User: The target is bacterial large ribosomal subunit protein uL18.

Target sequence: MNTKNLLNKKRISRKKRTRAKISGSSERPRLSIFRSTRFLYAQLIDDTRHKTLASATTRSLNVEEKKKKKTEQAKILGVVIAKKAVELGIKKIIIDRGSYRYHGRVKALTEGVRSEGLSI

Starting minibinder: EEAFERRLAAALERVGSEEAYRRLMEEMAENSDDLGYTLAEMHRGMAALDERWLVVKAEQANQ

Folding the sequences together gives this model.
Amino acid sequence: MNTKNLLNKKRISRKKRTRAKISGSSERPRLSIFRSTRFLYAQLIDDTRHKTLASATTRSLNVEEKKKKKTEQAKILGVVIAKKAVELGIKKIIIDRGSYRYHGRVKALTEGVRSEGLSI
Amino acid sequence: EEAFERRLAAALERVGSEEAYRRLMEEMAENSDDLGYTLAEMHRGMAALDERWLVVKAEQANQ
Repeated sequence: MNTKNLLNKKRISRKKRTRAKISGSSERPRLSIFRSTRFLYAQLIDDTRHKTLASATTRSLNVEEKKKKKTEQAKILGVVIAKKAVELGIKKIIIDRGSYRYHGRVKALTEGVRSEGLSI
Repeated sequence: EEAFERRLAAALERVGSEEAYRRLMEEMAENSDDLGYTLAEMHRGMAALDERWLVVKAEQANQ
């Protein structure tokens, strides 16, 4: 048995185990986040039913809210989507930020969600 | 509109991996900015892409 090949197989197995996929449920939906150049989009998704439960976007904010910094708009969006979740009886969510880093608009959105009492 | 529906249908055929799904979602967001989709169109497009990916993902897990 080649020692180099054994080490490579162990390394590949570790990577596979650490790349667990995010999956939401009716009780703990997945909050999916996508950015455009101008706006931020969020969806609450029940992966077990293949269904979007709610969605929100900074594009729908009023004129006064749109005058604010993009990070502040993102925080408002987090509040908006969290309130929709609460109306549906949801108490926990899973954040799915994909390849986005946890800072800037993504961080602000998450803070807005937590300010409405949702467990992440 | 009919143009939105054609673009969405074409995008749905391209959902074949998690990377493709996430790229197509970002494209939907940018196209909503650039092409002036209504909010209803944008929400529907993003929901359709996500729901399509969940189906594709489930099919791939069975193989």

All structures and outcomes here are a model's predictions, untested by experiment.

How does a binder mutant with T38→H, H43→N and D50→V fare?

Expert: It is predicted to weaken binding greatly, so the starting design remains the baseline. There, binder H43 hydrogen-bonds to target S55, D50 forms a salt bridge with target R30, and T38 grazes target R59. The mutant cannot be placed reliably, and no single substitution can be blamed.

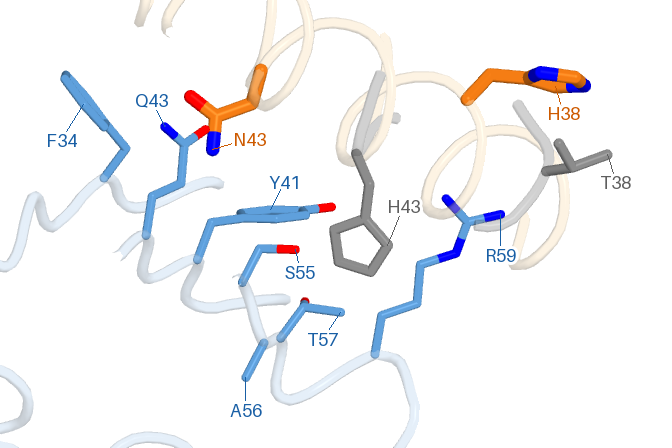
H43→N and T38→H overlaid on the baseline pose near target S55, A56 and R59, with old side chains gray, new ones orange and target residues blue. In every panel, a dashed line is a polar contact in that particular model; the text goes by what most predictions agree on, which may be fewer bonds.

User: What about T38→E alone?

Expert: This mutant is less likely to bind, by the model. The loop threonine only brushes target R59, and the glutamate version has no dependable pose, so the contacts leave the loss unexplained.

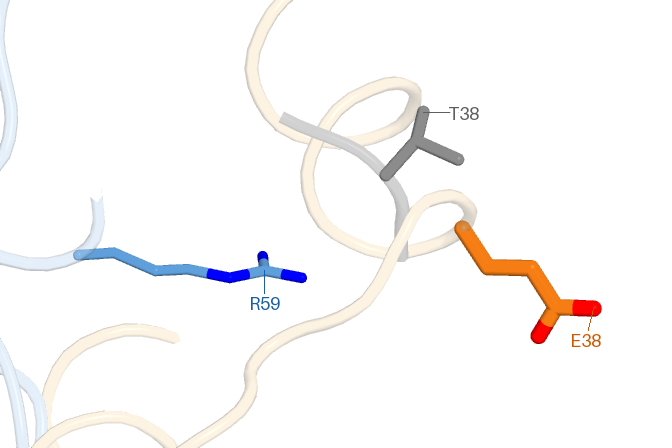
T38→E overlaid on the baseline pose beside target R59.

User: And A29→L?

Expert: It is predicted to strengthen binding greatly and becomes the baseline. Alanine, in the binder's second helix, touches target S36 and Y41. Leucine also reaches target F34, R35, F39 and L40, probably filling a largely hydrophobic space. The pose shifts, and binder R22 trades its salt bridge with target D96 for a hydrogen bond to the backbone of target I33.

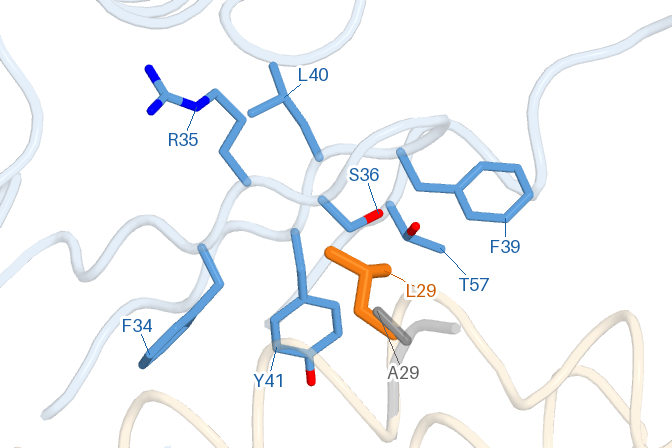
A29→L among target F34, S36, F39, L40 and Y41.

User: What do R22→Y, M25→Q and L29→Y do together?

Expert: They are predicted to destabilize the complex, so L29 stays. In a shifted pose, binder positions 22 and 25 leave target F34 for the area around target K15. Binder Y29 hydrogen-bonds to target Q43 but loses much of leucine's packing, and binder E26 loses its bond to target Y100. The substitutions' effects cannot be separated.

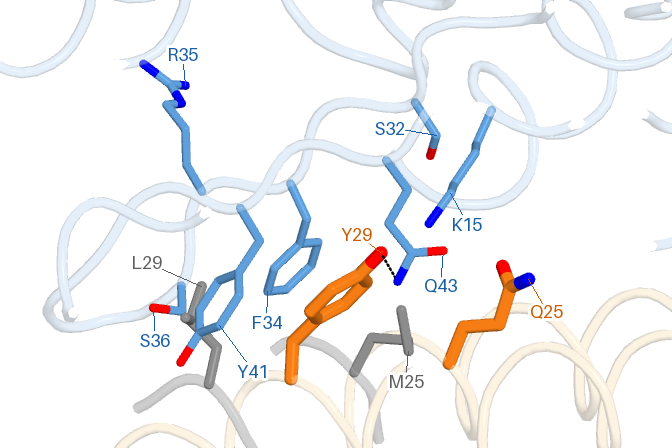
L29→Y and M25→Q with target K15, F34, Y41 and Q43.

User: How does R22→F do by itself?

Expert: Weaker binding is predicted. Both side chains rest against target F34, but phenylalanine cannot make arginine's hydrogen bond to the backbone of target I33, which may account for the difference.

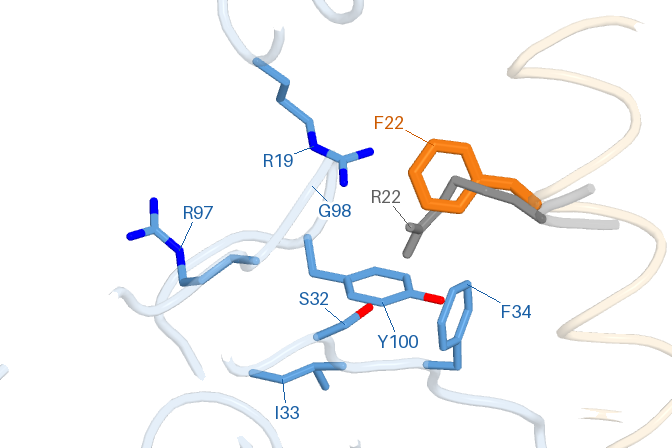
R22→F near target I33 and F34.

User: What about L29→I, E30→Q and L39→Y?

Expert: The combination is predicted to be very damaging. In the baseline, binder L29 nestles among target aromatics, E30 forms a salt bridge with target R38 and hydrogen-bonds along that loop, and L39 lies against target R59 and S60. Altered shape or lost charge could matter, but the mutant has no trustworthy pose to show which.

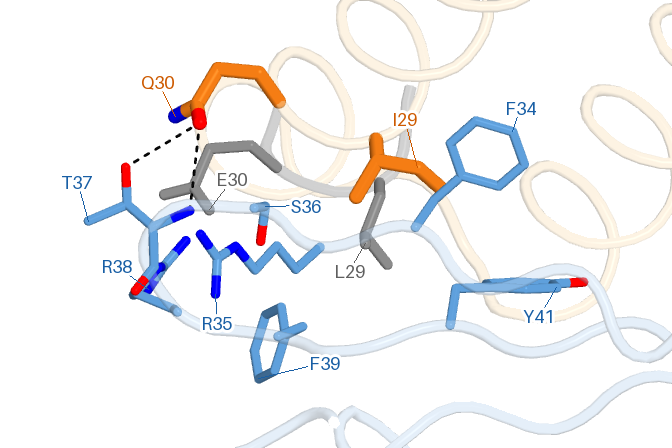
L29→I and E30→Q with target S36, T37, R38 and Y41.

User: And E18→R?

Expert: This mutant is far more likely to bind, by the model, and is the new baseline. Glutamate, in the second helix, pairs with target R19, whereas arginine pairs with target D96. A positive charge may suit this spot better, though exchanging salt bridges does not readily explain so large a gain.

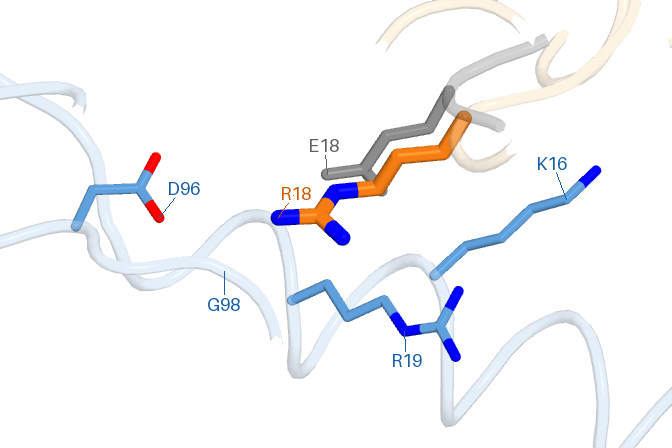
E18→R with target R19 and D96.

User: What happens with M46→Y?

Expert: It is predicted to destabilize the complex severely. Binder M46, in the third helix, leans on target Y41, and with tyrosine no convincing pose emerges. A rigid ring may not fit where flexible methionine does.

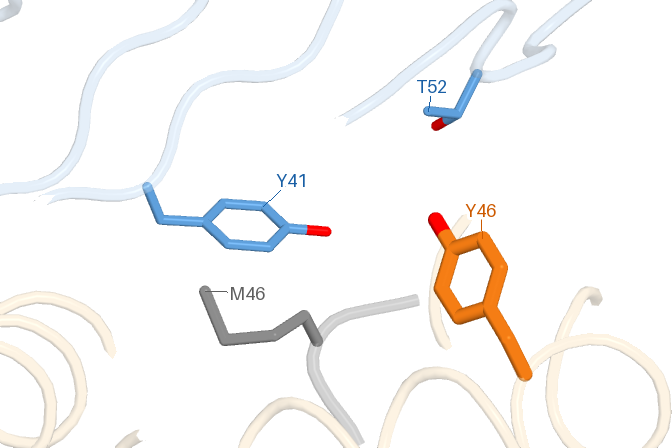
M46→Y overlaid on the baseline pose near target Y41 and T52.

User: And E26→M?

Expert: Binding is predicted to weaken sharply. Binder E26 touches target Y100 and hydrogen-bonds to it, while the mutant cannot be positioned with confidence. Methionine is a poor hydrogen-bond acceptor, which is a plausible cause.

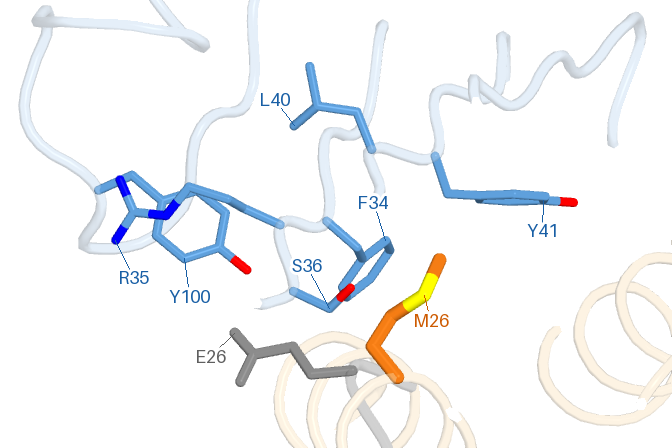
E26→M overlaid on the baseline pose near target F34, R35 and Y100.

User: What about E26→L?

Expert: This too is predicted to be highly damaging, again without a reliable pose. Leucine's side chain cannot hydrogen-bond to target Y100, so both mutants suggest that hydrophobic contact is no replacement for the carboxylate.

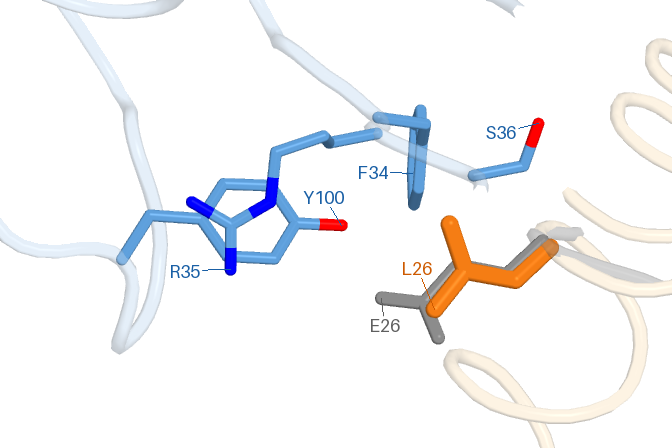
E26→L overlaid on the baseline pose near target S36 and Y100.

User: How do Y21→V, E26→Y and E30→S fare?

Expert: By the model, this mutant is much less likely to bind. It removes the binder ring that meets target F34, along with the glutamates that hold target Y100 and the target's S36–R38 loop. Its own placement is uncertain. The result agrees with the other E26 mutants, but any of these substitutions could contribute.

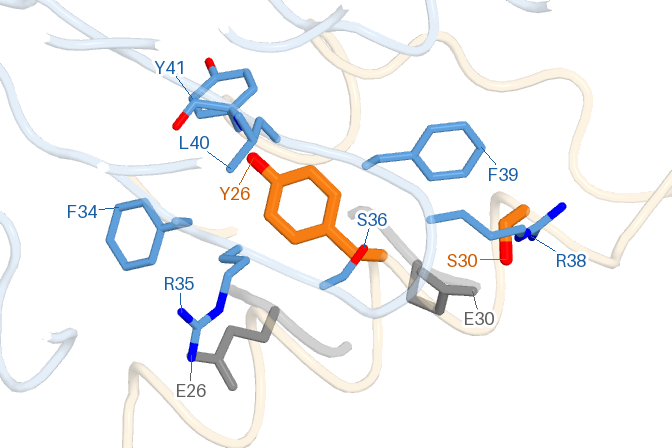
E30→S and E26→Y overlaid on the baseline pose near target F34, S36 and R38.

User: What does Q60→L do?

Expert: It is predicted to weaken binding substantially. Binder Q60, near the end of the third helix, only skims target K16, and leucine finds no lasting partner. The pose shifts, and binder E30 and D34 lose their salt bridges with target R38. Those losses may matter, but the local contacts do not explain the shift.

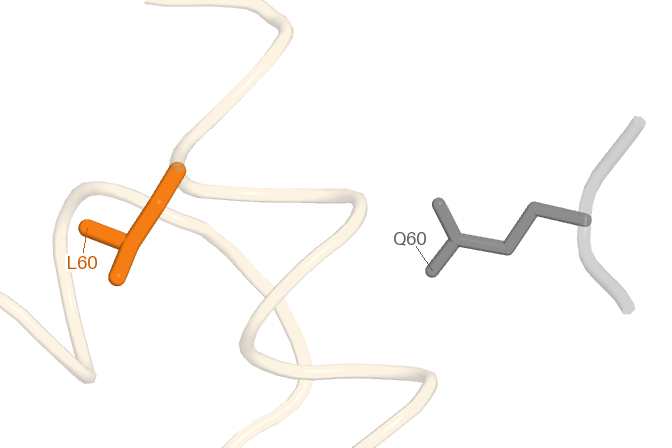
Q60→L, with the baseline binder overlaid on the mutant's pose.

User: And L39→R?

Expert: A much less stable complex is predicted. Binder L39, at the start of the third helix, sits against target R59 and S60. Arginine replaces that packing with a hydrogen bond to target S60. This is probably a poor trade, especially with a positive charge brought near target R59.

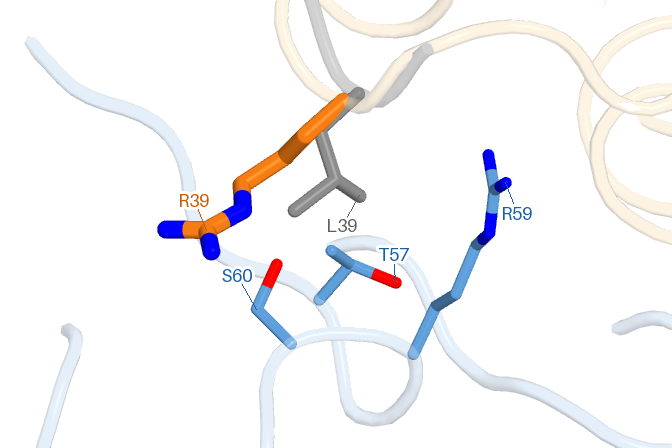
L39→R with target T57, R59 and S60.

User: What about Y21→H, M42→L and D50→T?

Expert: Together they are predicted to be advantageous, and all are carried into the baseline. Binder H21 still meets target F34, while L42 keeps target Y41 but loses target T57. Binder T50 retains aspartate's hydrogen bond to target Q43 and adds packing against target Q43, I45 and T52, perhaps helped by its methyl group.

Elsewhere, binder M46, A47 and E51 gain contacts, while R22 loses its bond to target I33. A closer fit of the third helix may explain the gain, but no substitution can be credited alone.

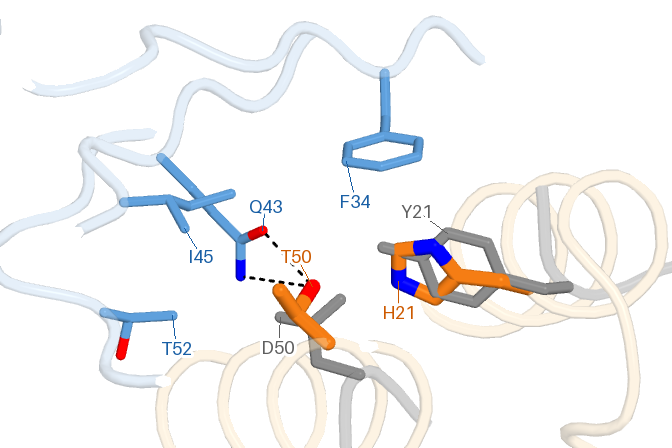
D50→T and Y21→H with target F34, Q43, I45 and T52.

User: How does S32→E compare?

Expert: It is predicted to weaken binding. Binder S32 hydrogen-bonds to target R59. Glutamate might seem a natural partner for that arginine, yet it makes no persistent contact, and neighboring binder D33 loses its salt bridge with target R59 and its packing against target F39. The longer side chain may simply have the wrong reach.

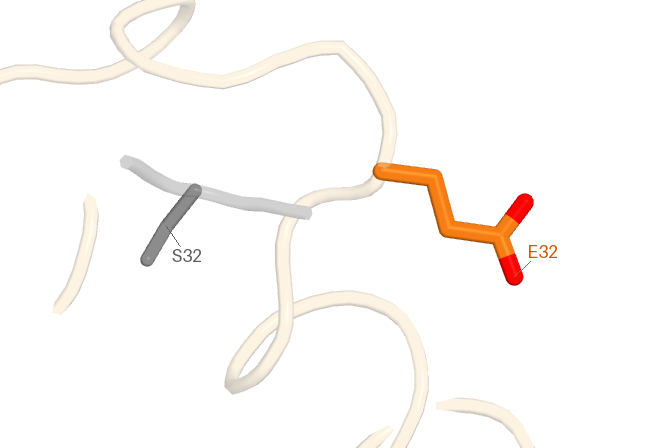
S32→E, with the baseline binder overlaid on the mutant's pose.

User: And Y37→A?

Expert: The model makes this mutant far less likely to bind. Binder Y37, in the loop, hydrogen-bonds to target R59 through its backbone. Alanine could do the same, yet it yields no credible pose. That contact does not explain the loss, though the ring may help shape the binder's loop.

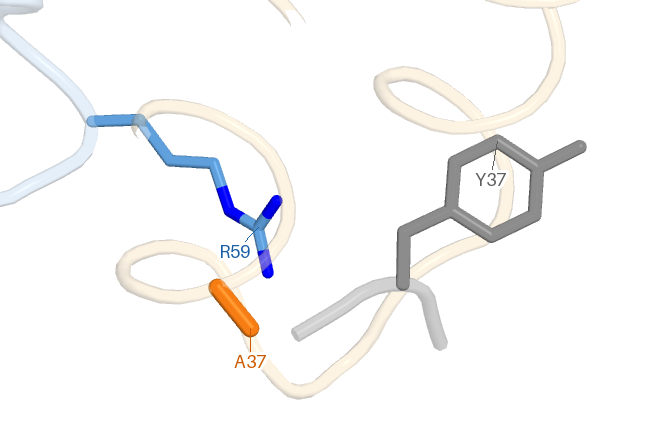
Y37→A overlaid on the baseline pose beside target R59.

User: What about K57→Q?

Expert: It is predicted to be tolerated, with essentially no change, and the baseline keeps K57. The lysine lies near target R30, which is also positive, while glutamine has no regular target contact. Any repulsion there appears to cost little.

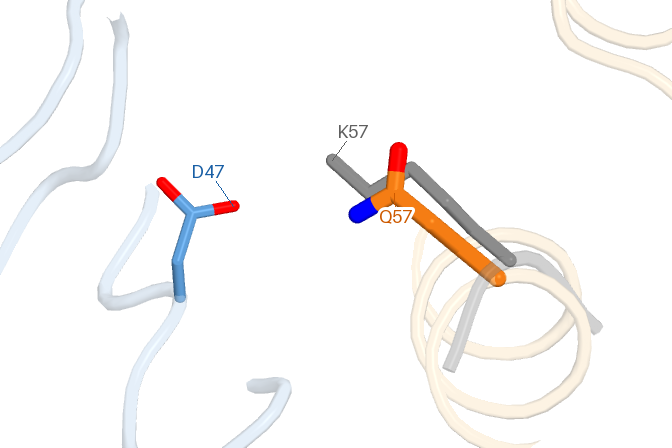
K57→Q near target D47.

User: Which design is best overall, and what does this target want from a binder?

Expert: The best carries E18→R, Y21→H, A29→L, M42→L and D50→T. It has a confidently modelled interface and is predicted to be far more likely to bind than the starting design.

Its sequence is: EEAFERRLAAALERVGSREAHRRLMEEMLENSDDLGYTLAELHRGMAALTERWLVVKAEQANQ

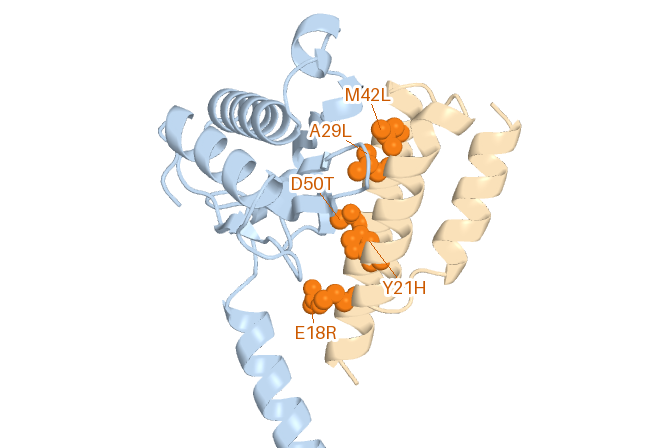
The whole complex, with the target pale blue, the binder pale orange and side chains that differ from the start as orange spheres.

The predictions favor a packed center over target F34 and Y41. Binder H21, R22 and M25 cover the former, and binder L29, L42, H43 and M46 the latter. Leucine at 29 is strongly favored over alanine, and methionine at 46 over tyrosine. Arginine is also strongly favored over glutamate at 18, although its salt bridge with target D96 is not among the final contacts.

Around that center, they favor well-placed polar groups on the binder: glutamate at 26 for target Y100, a short serine at 32 for target R59, and acidic residues at 30, 33 and 34 for target R38. Threonine at 50 appears to suit target Q43, I45 and T52. Support for the R38 partners and for T50 comes only from contacts and combined substitutions.

The predictions also favor keeping binder Y37, L39 and Q60. They argue against hydrophobic replacements at 26, phenylalanine at 22, glutamate at 32 or 38, and arginine at 39. They also caution against assuming that a position with little target contact is free to change.